# Minibinder mutations against ribosomal protein uS17

The target was the bacterial small ribosomal subunit protein uS17.

Target sequence: MATEDSATGTERNTRKMREGVVYSAKMDKTAIVEVTRRSRHPQYSKTVQHRARYYVHDEENTLNAGDRVRIAETRPLSKNKRWRLVDVLERAR

Starting binder: DDEAEFRRLLRALRGRRDLANSIRRTVEEERERYGEDSVINDITGQIMAYLAEEGMASDEALDTIYRVLRRNPGLIQLAIDIIAQ

Co-folded model of the target and the binder:
């Protein structure tokens, strides 16, 4: 599966960045984004994939289900959300 | 009572094994690399995404989950166990 999720570095700072696909955008200023991550266990030579859903702030209500996006971890000052939209990488249609 | 509300919220997610698995993997893969605070932030966001599907997402729920886990990170395992039921 795709290696892109683990290849984009956050090594220059500690704030986590994720790329994913908007799973649902039915709420005001909020979207749920699904991130597929590839990981490697030190004891196995096997690549393992898992999916995580994140509660993401979208102040402008710009997201639609299926959009491909980049999100970043925010500070606790975002009362409803731990992640925020950084970029829309590709619109669904 | 924060812990009671924490348990109430997690019981609403009972049976969501996909969430339980995702939390477990986040802990396993990220704690050493990014530290416990980052893991708790990540897990809180994941739980909130599922609570939103149940119509239970709120500022208060987010604050409760984050605060409980920050105060006692050992409760991450309790959360996994409840959700995996």
């Amino acid at each position: 599966m795709a290696t892109e999720d683990s290849a984009t570095g956050t090594e220059r700072n500690t704030r986590k960045m994720r790329e994913g696909v908007v799973y649902s955008a039915k709420m005001d200023k909020t979207a749920i984004v699904e991130v597929t991550r590839r990981s490697r266990h030190p004891q196995y030579s096997k690549t393992v994939q898992h999916r995580a859903r994140y509660y993401v702030h979208d102040e402008e209500n710009t997201l639609n289900a299926g959009d491909r996006v980049r999100i970043a971890e925010t500070r606790p000052l975002s009362k409803n959300k731990r992640w925020r939209l950084v970029d829309v990488l590709e619109r669904a249609r | 009572d924060d812990e009671a509300e924490f348990r109430r919220l997690l019981r609403a997610l009972r049976g969501r094994r996909d969430l339980a698995n995702s939390i477990r993997r986040t802990v396993e893969e990220e704690r050493e690399r990014y530290g416990e605070d980052s893991v708790i932030n990540d897990i809180t966001g994941q739980i909130m995404a599922y609570l939103a599907e149940e119509g239970m997402a709120s500022d208060e729920a987010l604050d409760t989950i984050y605060r409980v886990l920050r105060r006692n990170p050992g409760l991450i395992q309790l959360a996994i166990d409840i959700i995996a039921q």

Every structure and outcome here was computed rather than measured, so changes in binding are predictions of how well each variant meets the target.

## G45W and Y50Q

We begin with G45W and Y50Q, which together scored far below the starting design. Both sat in binder helix 3, where G45 had made a backbone hydrogen bond with target Y55 and Y50 had rested against target R53. The variant could not be placed reliably. Tryptophan may have been too bulky, or the tyrosine ring may have been missed.

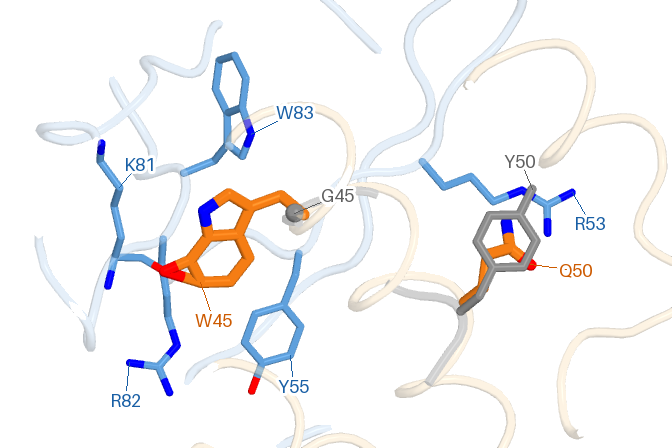
G45W and Y50Q near target R53, Y55, K81, R82 and W83, with old side chains gray, new ones orange and target residues blue. The close-ups each come from a single predicted structure, whose polar contacts are dashed; the discussion ignores those that don't recur across predictions.

## D42E and E53Q

Combining D42E with E53Q left the binder behind in the prediction. In helix 3, D42 had formed salt bridges with target K16 and R18. The longer glutamate kept R18 and its hydrogen bond to target Y54, but lost K16. Neutral Q53 gave up the salt bridge to target R53 and leaned on target I32. Either lost charge pair could explain the drop.

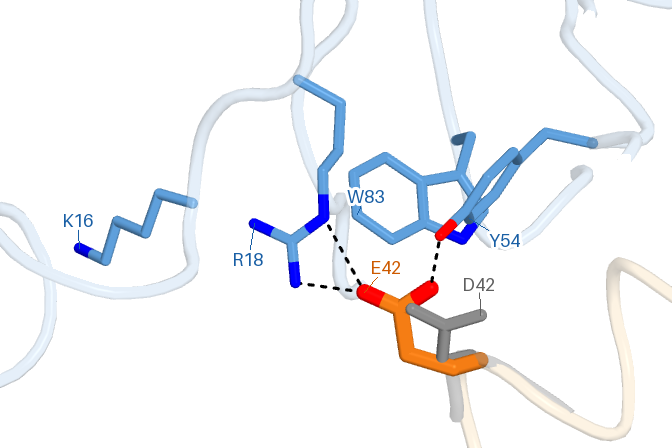
D42E with target K16, R18, Y54 and W83.

## S38D and D42I

The variant carrying S38D and D42I ranked far lower, and its position on the target was uncertain. Binder S38 had hydrogen-bonded to target K16, while D42 had engaged target K16, R18 and Y54. Isoleucine offers neither charge nor side-chain hydrogen bonds, and an acid one turn earlier in the helix apparently could not compensate.

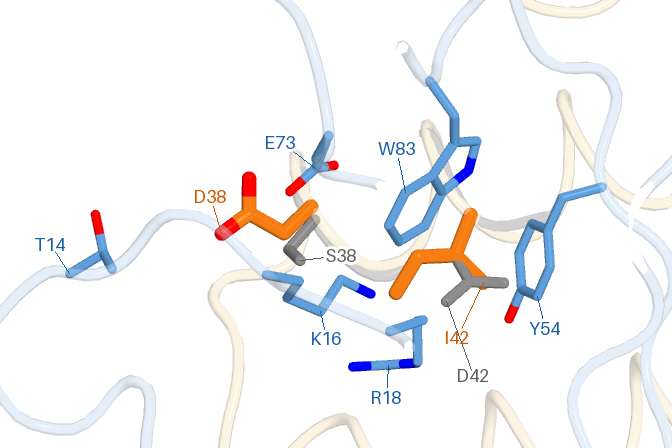
D42I and S38D, laid onto the earlier design's pose, near target K16, R18, Y54 and E73.

## D2E and R25S

With D2E and R25S, the prediction stayed about level. Position 2, in helix 1, had no lasting target contact either way. In helix 2, R25 had lain against target H50, which serine only grazed, and binder E29 lost its salt bridge to target R37. Those contacts seemed dispensable here. The starting sequence remained the working design.

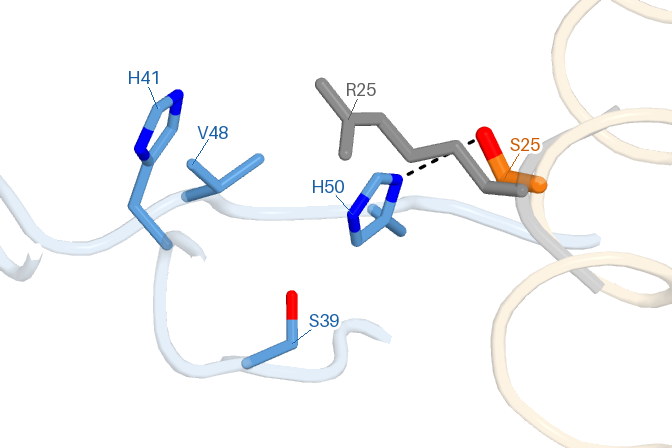
R25S with target S39, H41, V48 and H50.

## E30R and M48Y

E30R plus M48Y scored far below the working design, with no dependable placement. From helix 2, E30 had paired with target K16, R18 and R37, so arginine put a positive charge where it would probably be repelled. M48, in helix 3, had pressed against target Y55, and a rigid ring there may also have fitted poorly.

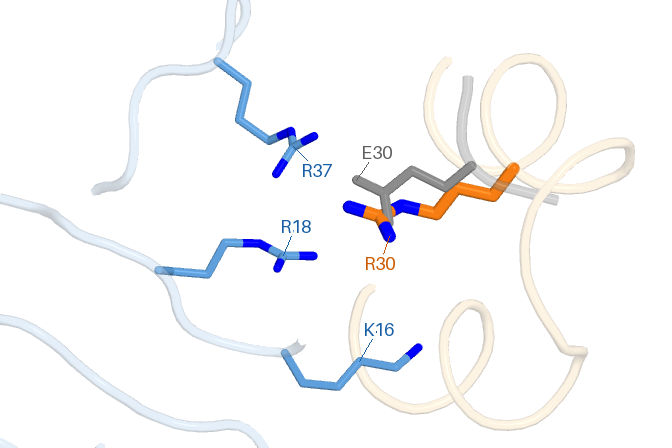
E30R with target K16, R18 and R37.

## E28L and E30W

Next came E28L and E30W, which ranked lower and gave no trustworthy model of the complex. Binder E28 had made no persistent target contact. The likelier cause was therefore at position 30, where an uncharged ring replaced the acid that had served target K16, R18 and R37.

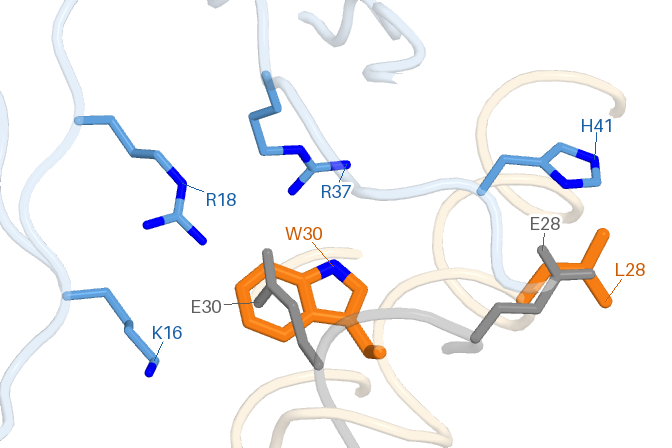
E30W and E28L near target K16, R18, R37 and H41.

## G45H and T64I

G45H and T64I came out ahead in the prediction, and this variant became the working design. Histidine kept the backbone hydrogen bond to target Y55, added packing against target Y55, K81, R82 and W83, and hydrogen-bonded to the R82 backbone. In helix 4, binder D63 and Y66 gained hydrogen bonds to target N80 and R82, respectively.

Position 64 stayed out of steady contact. That suggests the gain came from a moderately sized polar side chain filling space that glycine had left empty, though the mutations were not separated.

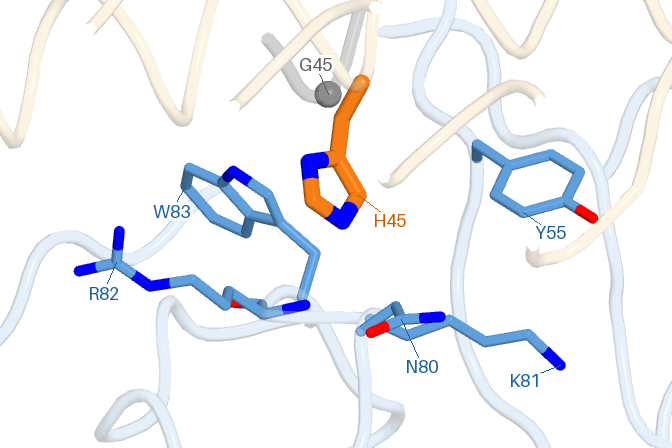
G45H with target Y55, N80, K81, R82 and W83.

## R25Q and L62E

The pair R25Q and L62E scored about the same as the working design and was not kept. Glutamine reproduced the arginine's hydrogen bond and packing with target H50. In helix 4, L62 had nestled against target Y55, N80 and K81, whereas glutamate merely brushed that region. Binder H45 and Y66 also lost their hydrogen bonds to target R82. The contacts do not explain why this cost so little.

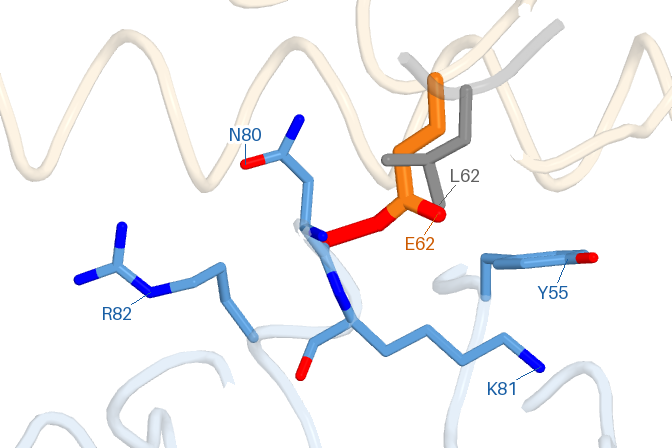
L62E with target Y55, N80, K81 and R82.

## E30W and H45D

Introducing E30W and H45D put the variant far behind in the prediction. W30 found no stable partner, abandoning the salt bridges to target K16, R18 and R37. Binder D42 switched from target K16 to R37. D45 kept the backbone bond to target Y55 and gained one to the W83 backbone, but no longer packed against Y55 or K81. Lost charge pairing and thinner packing may both have mattered.

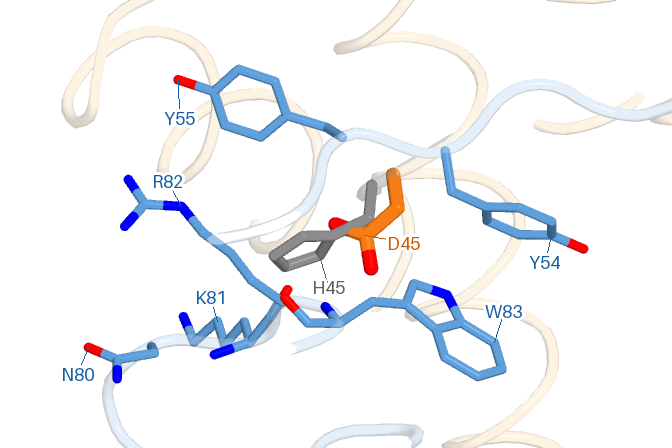
H45D with target Y54, Y55, N80, K81, R82 and W83.

## D42P and L62R

D42P with L62R ranked far lower, and no reliable binding arrangement emerged. Proline removed the acid that had held target K16 and Y54, and it tends to distort a helix. Arginine replaced the leucine beside target Y55, N80 and K81, bringing positive charge toward an already basic loop. Either change could have been damaging.

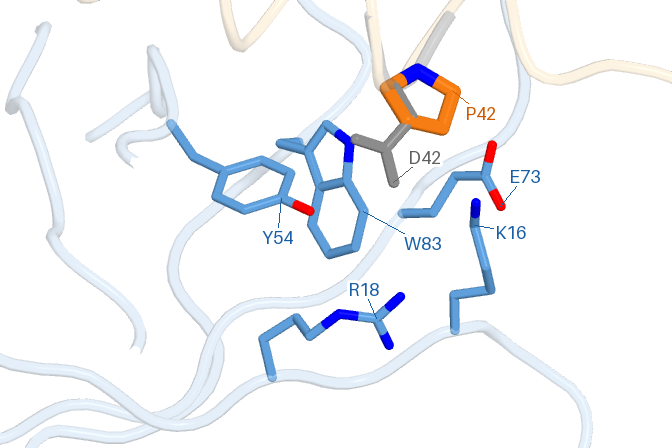
D42P, laid onto the earlier design's pose, near target K16, R18, Y54, E73 and W83.

## R25Q and D59T

Pairing R25Q with D59T gave a variant that scored below the working design. Q25 retained the interactions with target H50 and added a hydrogen bond to target S39. In helix 4, D59 had only skimmed target K81; threonine made no lasting contact, and binder L62 lost its packing on K81. Since R25Q had been tolerated in another pairing, suspicion fell on the loss of negative charge near the basic loop.

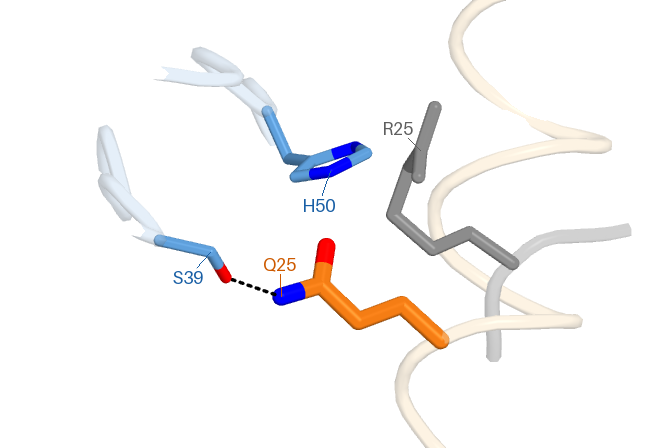
R25Q with target S39 and H50.

## H45N and Y66W

H45N and Y66W together ranked higher and were carried forward as the working design. N45 preserved the backbone bond to target Y55 and the packing on Y55 and W83, while its hydrogen bond to the target loop went to the K81 backbone instead of R82. In helix 4, W66 traded the tyrosine's hydrogen bond to target R82 for packing on target S78 and K81.

Binder R33 also gained a salt bridge to target E11. A compact amide and a broad ring may have complemented the loop, but their contributions could not be told apart.

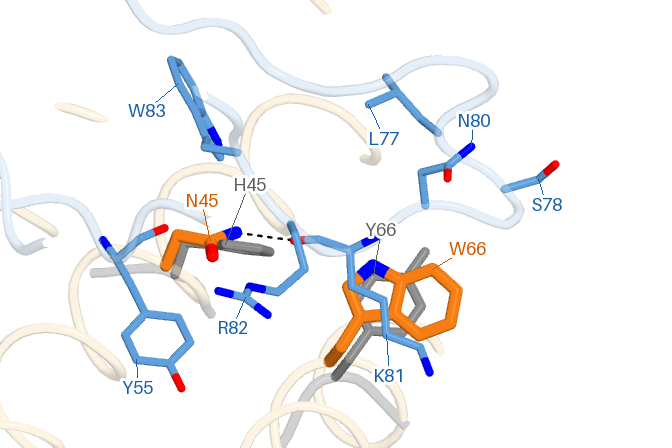
H45N and Y66W with target Y55, L77, S78, N80, K81, R82 and W83.

## R25Y and E53R

The prediction placed R25Y and E53R behind the working design. Y25 still lay against target H50 but lost the hydrogen bond. At binder position 53, a salt bridge with target R53 became a close approach of like charges, although the new arginine did contact target I32. Position 25 had accepted other side chains, so the charge reversal was the more plausible cause.

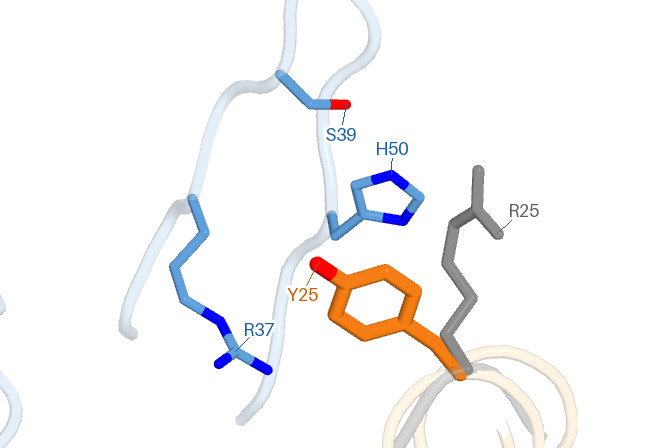
R25Y with target R37, S39 and H50.

## D42L and L62E

With D42L and L62E, the binder scored far below the working design and could not be positioned with confidence. D42 had paired with target K16 and R18, hydrogen-bonded to Y54 and touched W83. Leucine is similar in shape but lacks the polar chemistry. L62E replaced a residue lying against target Y55, K81 and R82, yet it had been tolerated in an earlier design, which pointed toward position 42.

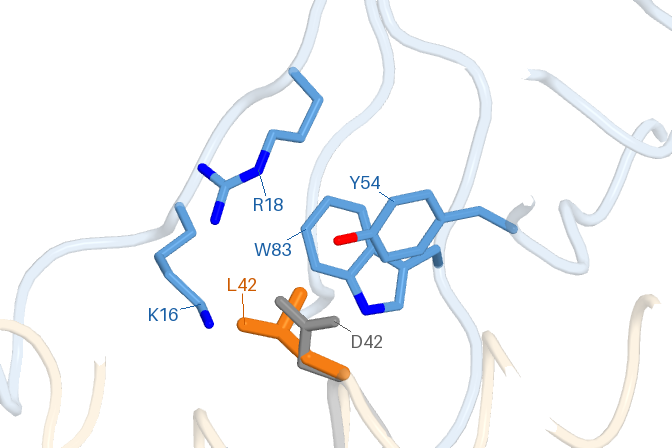
D42L, laid onto the earlier design's pose, near target K16, R18, Y54 and W83.

## E30D and L62M

The combination of E30D and L62M scored above the working design and replaced it. The shorter acid kept its salt bridges to target K16 and R18 while letting go of R37. Methionine covered the same target residues as leucine: Y55, K81 and R82. Elsewhere, binder N41 gained a hydrogen bond to the target L77 backbone, Q46 one to target Y54, and D59 a salt bridge to target R82, while R33 lost target E11. These conservative mutations may have let the helices settle more comfortably.

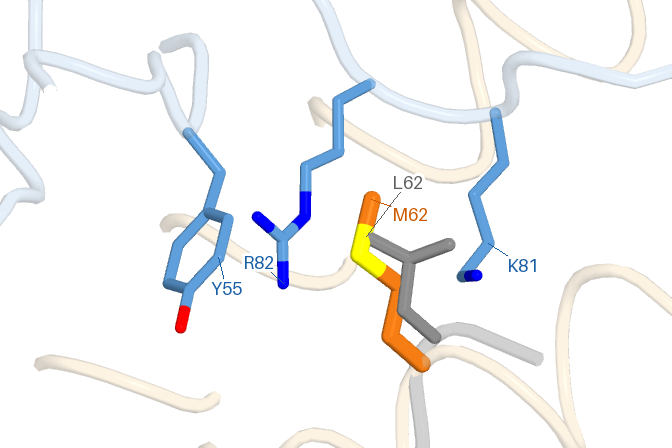
L62M with target Y55, K81 and R82.

## Q46I and W66Q

Q46I alongside W66Q came out far behind in the prediction. In helix 3, Q46 had hydrogen-bonded to and packed against target Y54; isoleucine only glanced off target A52 and R53. W66 had spanned target S78, K79 and K81, but glutamine reached only K81. Binder D30 also exchanged target K16 and R18 for R37, suggesting that the interface had shifted as these supports weakened.

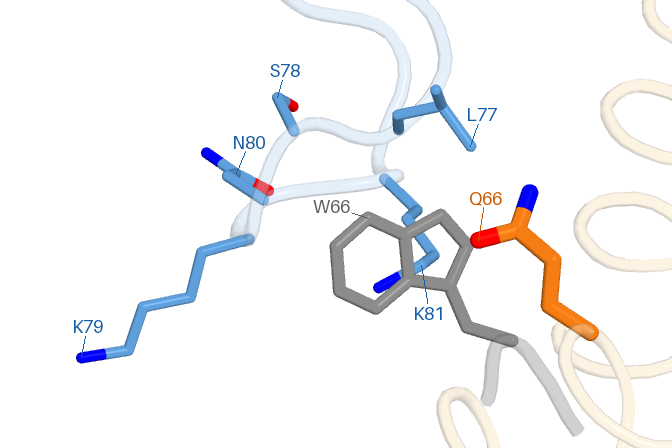
W66Q with target L77, S78, K79, N80 and K81.

## Y34W and D42E

For Y34W and D42E, the result was a lower rank. In helix 2, W34 rested on target K16 as tyrosine had. E42 kept the salt bridge to K16 and the hydrogen bond to target Y54, and added a salt bridge to target R18. However, binder N41 swapped hydrogen bonds to the target L77 and N80 backbone for one to P76. The larger side chains may have nudged helix 3, though the contacts give no clear explanation.

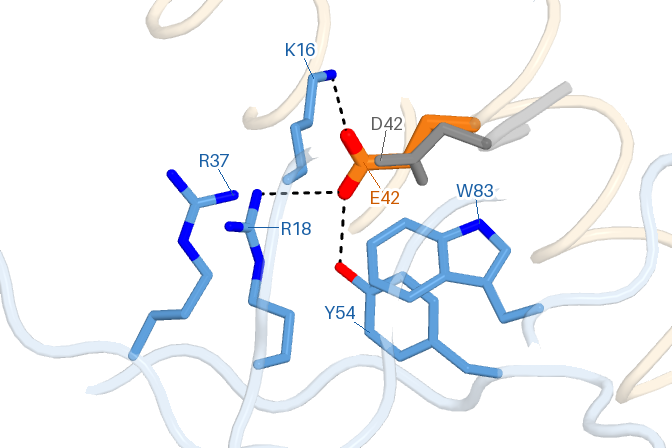
D42E with target K16, R18, R37, Y54 and W83.

## M48T and A49S

M48T and A49S ranked far lower than the working design. T48 still met target Y55. S49 kept alanine's contacts with target I32, R53, Y54 and Y55, and added a hydrogen bond to the R53 backbone. Binder N41 again lost its bonds to target L77 and N80. The local contacts hardly account for so large a drop; perhaps hydroxyl groups suited this nonpolar patch poorly, or weakened helix 3.

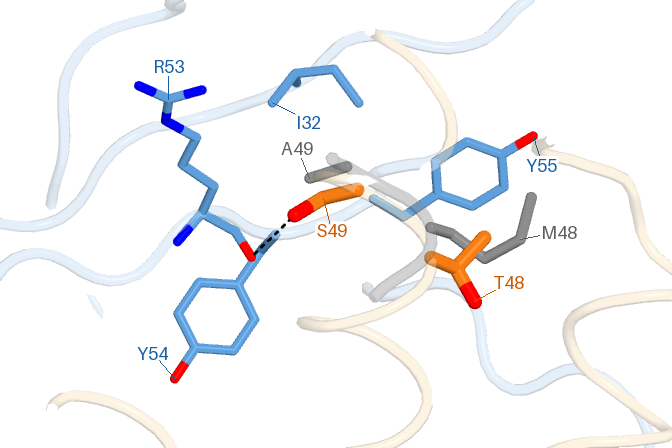
A49S and M48T with target I32, R53, Y54 and Y55.

## The resulting design

The best design carried E30D, G45N, L62M, T64I and Y66W. It scored far above the start, with a confidently predicted interface.

Final binder: DDEAEFRRLLRALRGRRDLANSIRRTVEEDRERYGEDSVINDITNQIMAYLAEEGMASDEAMDIIWRVLRRNPGLIQLAIDIIAQ

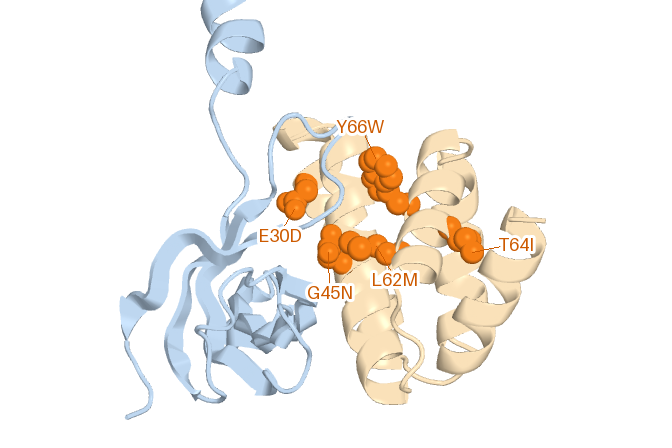
The whole final complex, with the target pale blue, the binder pale orange and side chains that differ from the start as orange spheres.

## What the predictions favor

So what did uS17 want? Because mutations came in pairs, each preference is an inference. Above all, the predictions favored binder acids facing target bases: aspartate at 42 near K16 and Y54, an acid at 30 near K16 and R18, glutamate at 53 opposite R53, and probably aspartate at 59 near R82. Every variant that replaced D42 fell behind, even with glutamate.

Along the target's Y54 and Y55 strand, they favored asparagine or histidine at binder position 45, glutamine at 46, and nonpolar methionine and alanine at 48 and 49. Against the target loop from S78 to R82, they favored tryptophan at 66 and methionine at 62, although 62 showed some tolerance. Position 25 seemed forgiving too.

The changes to avoid were charge reversals at binder positions 30 and 53, nonpolar replacements at 30, 42 and 46, and probably tryptophan or aspartate at 45 and hydroxyl side chains at 48 and 49.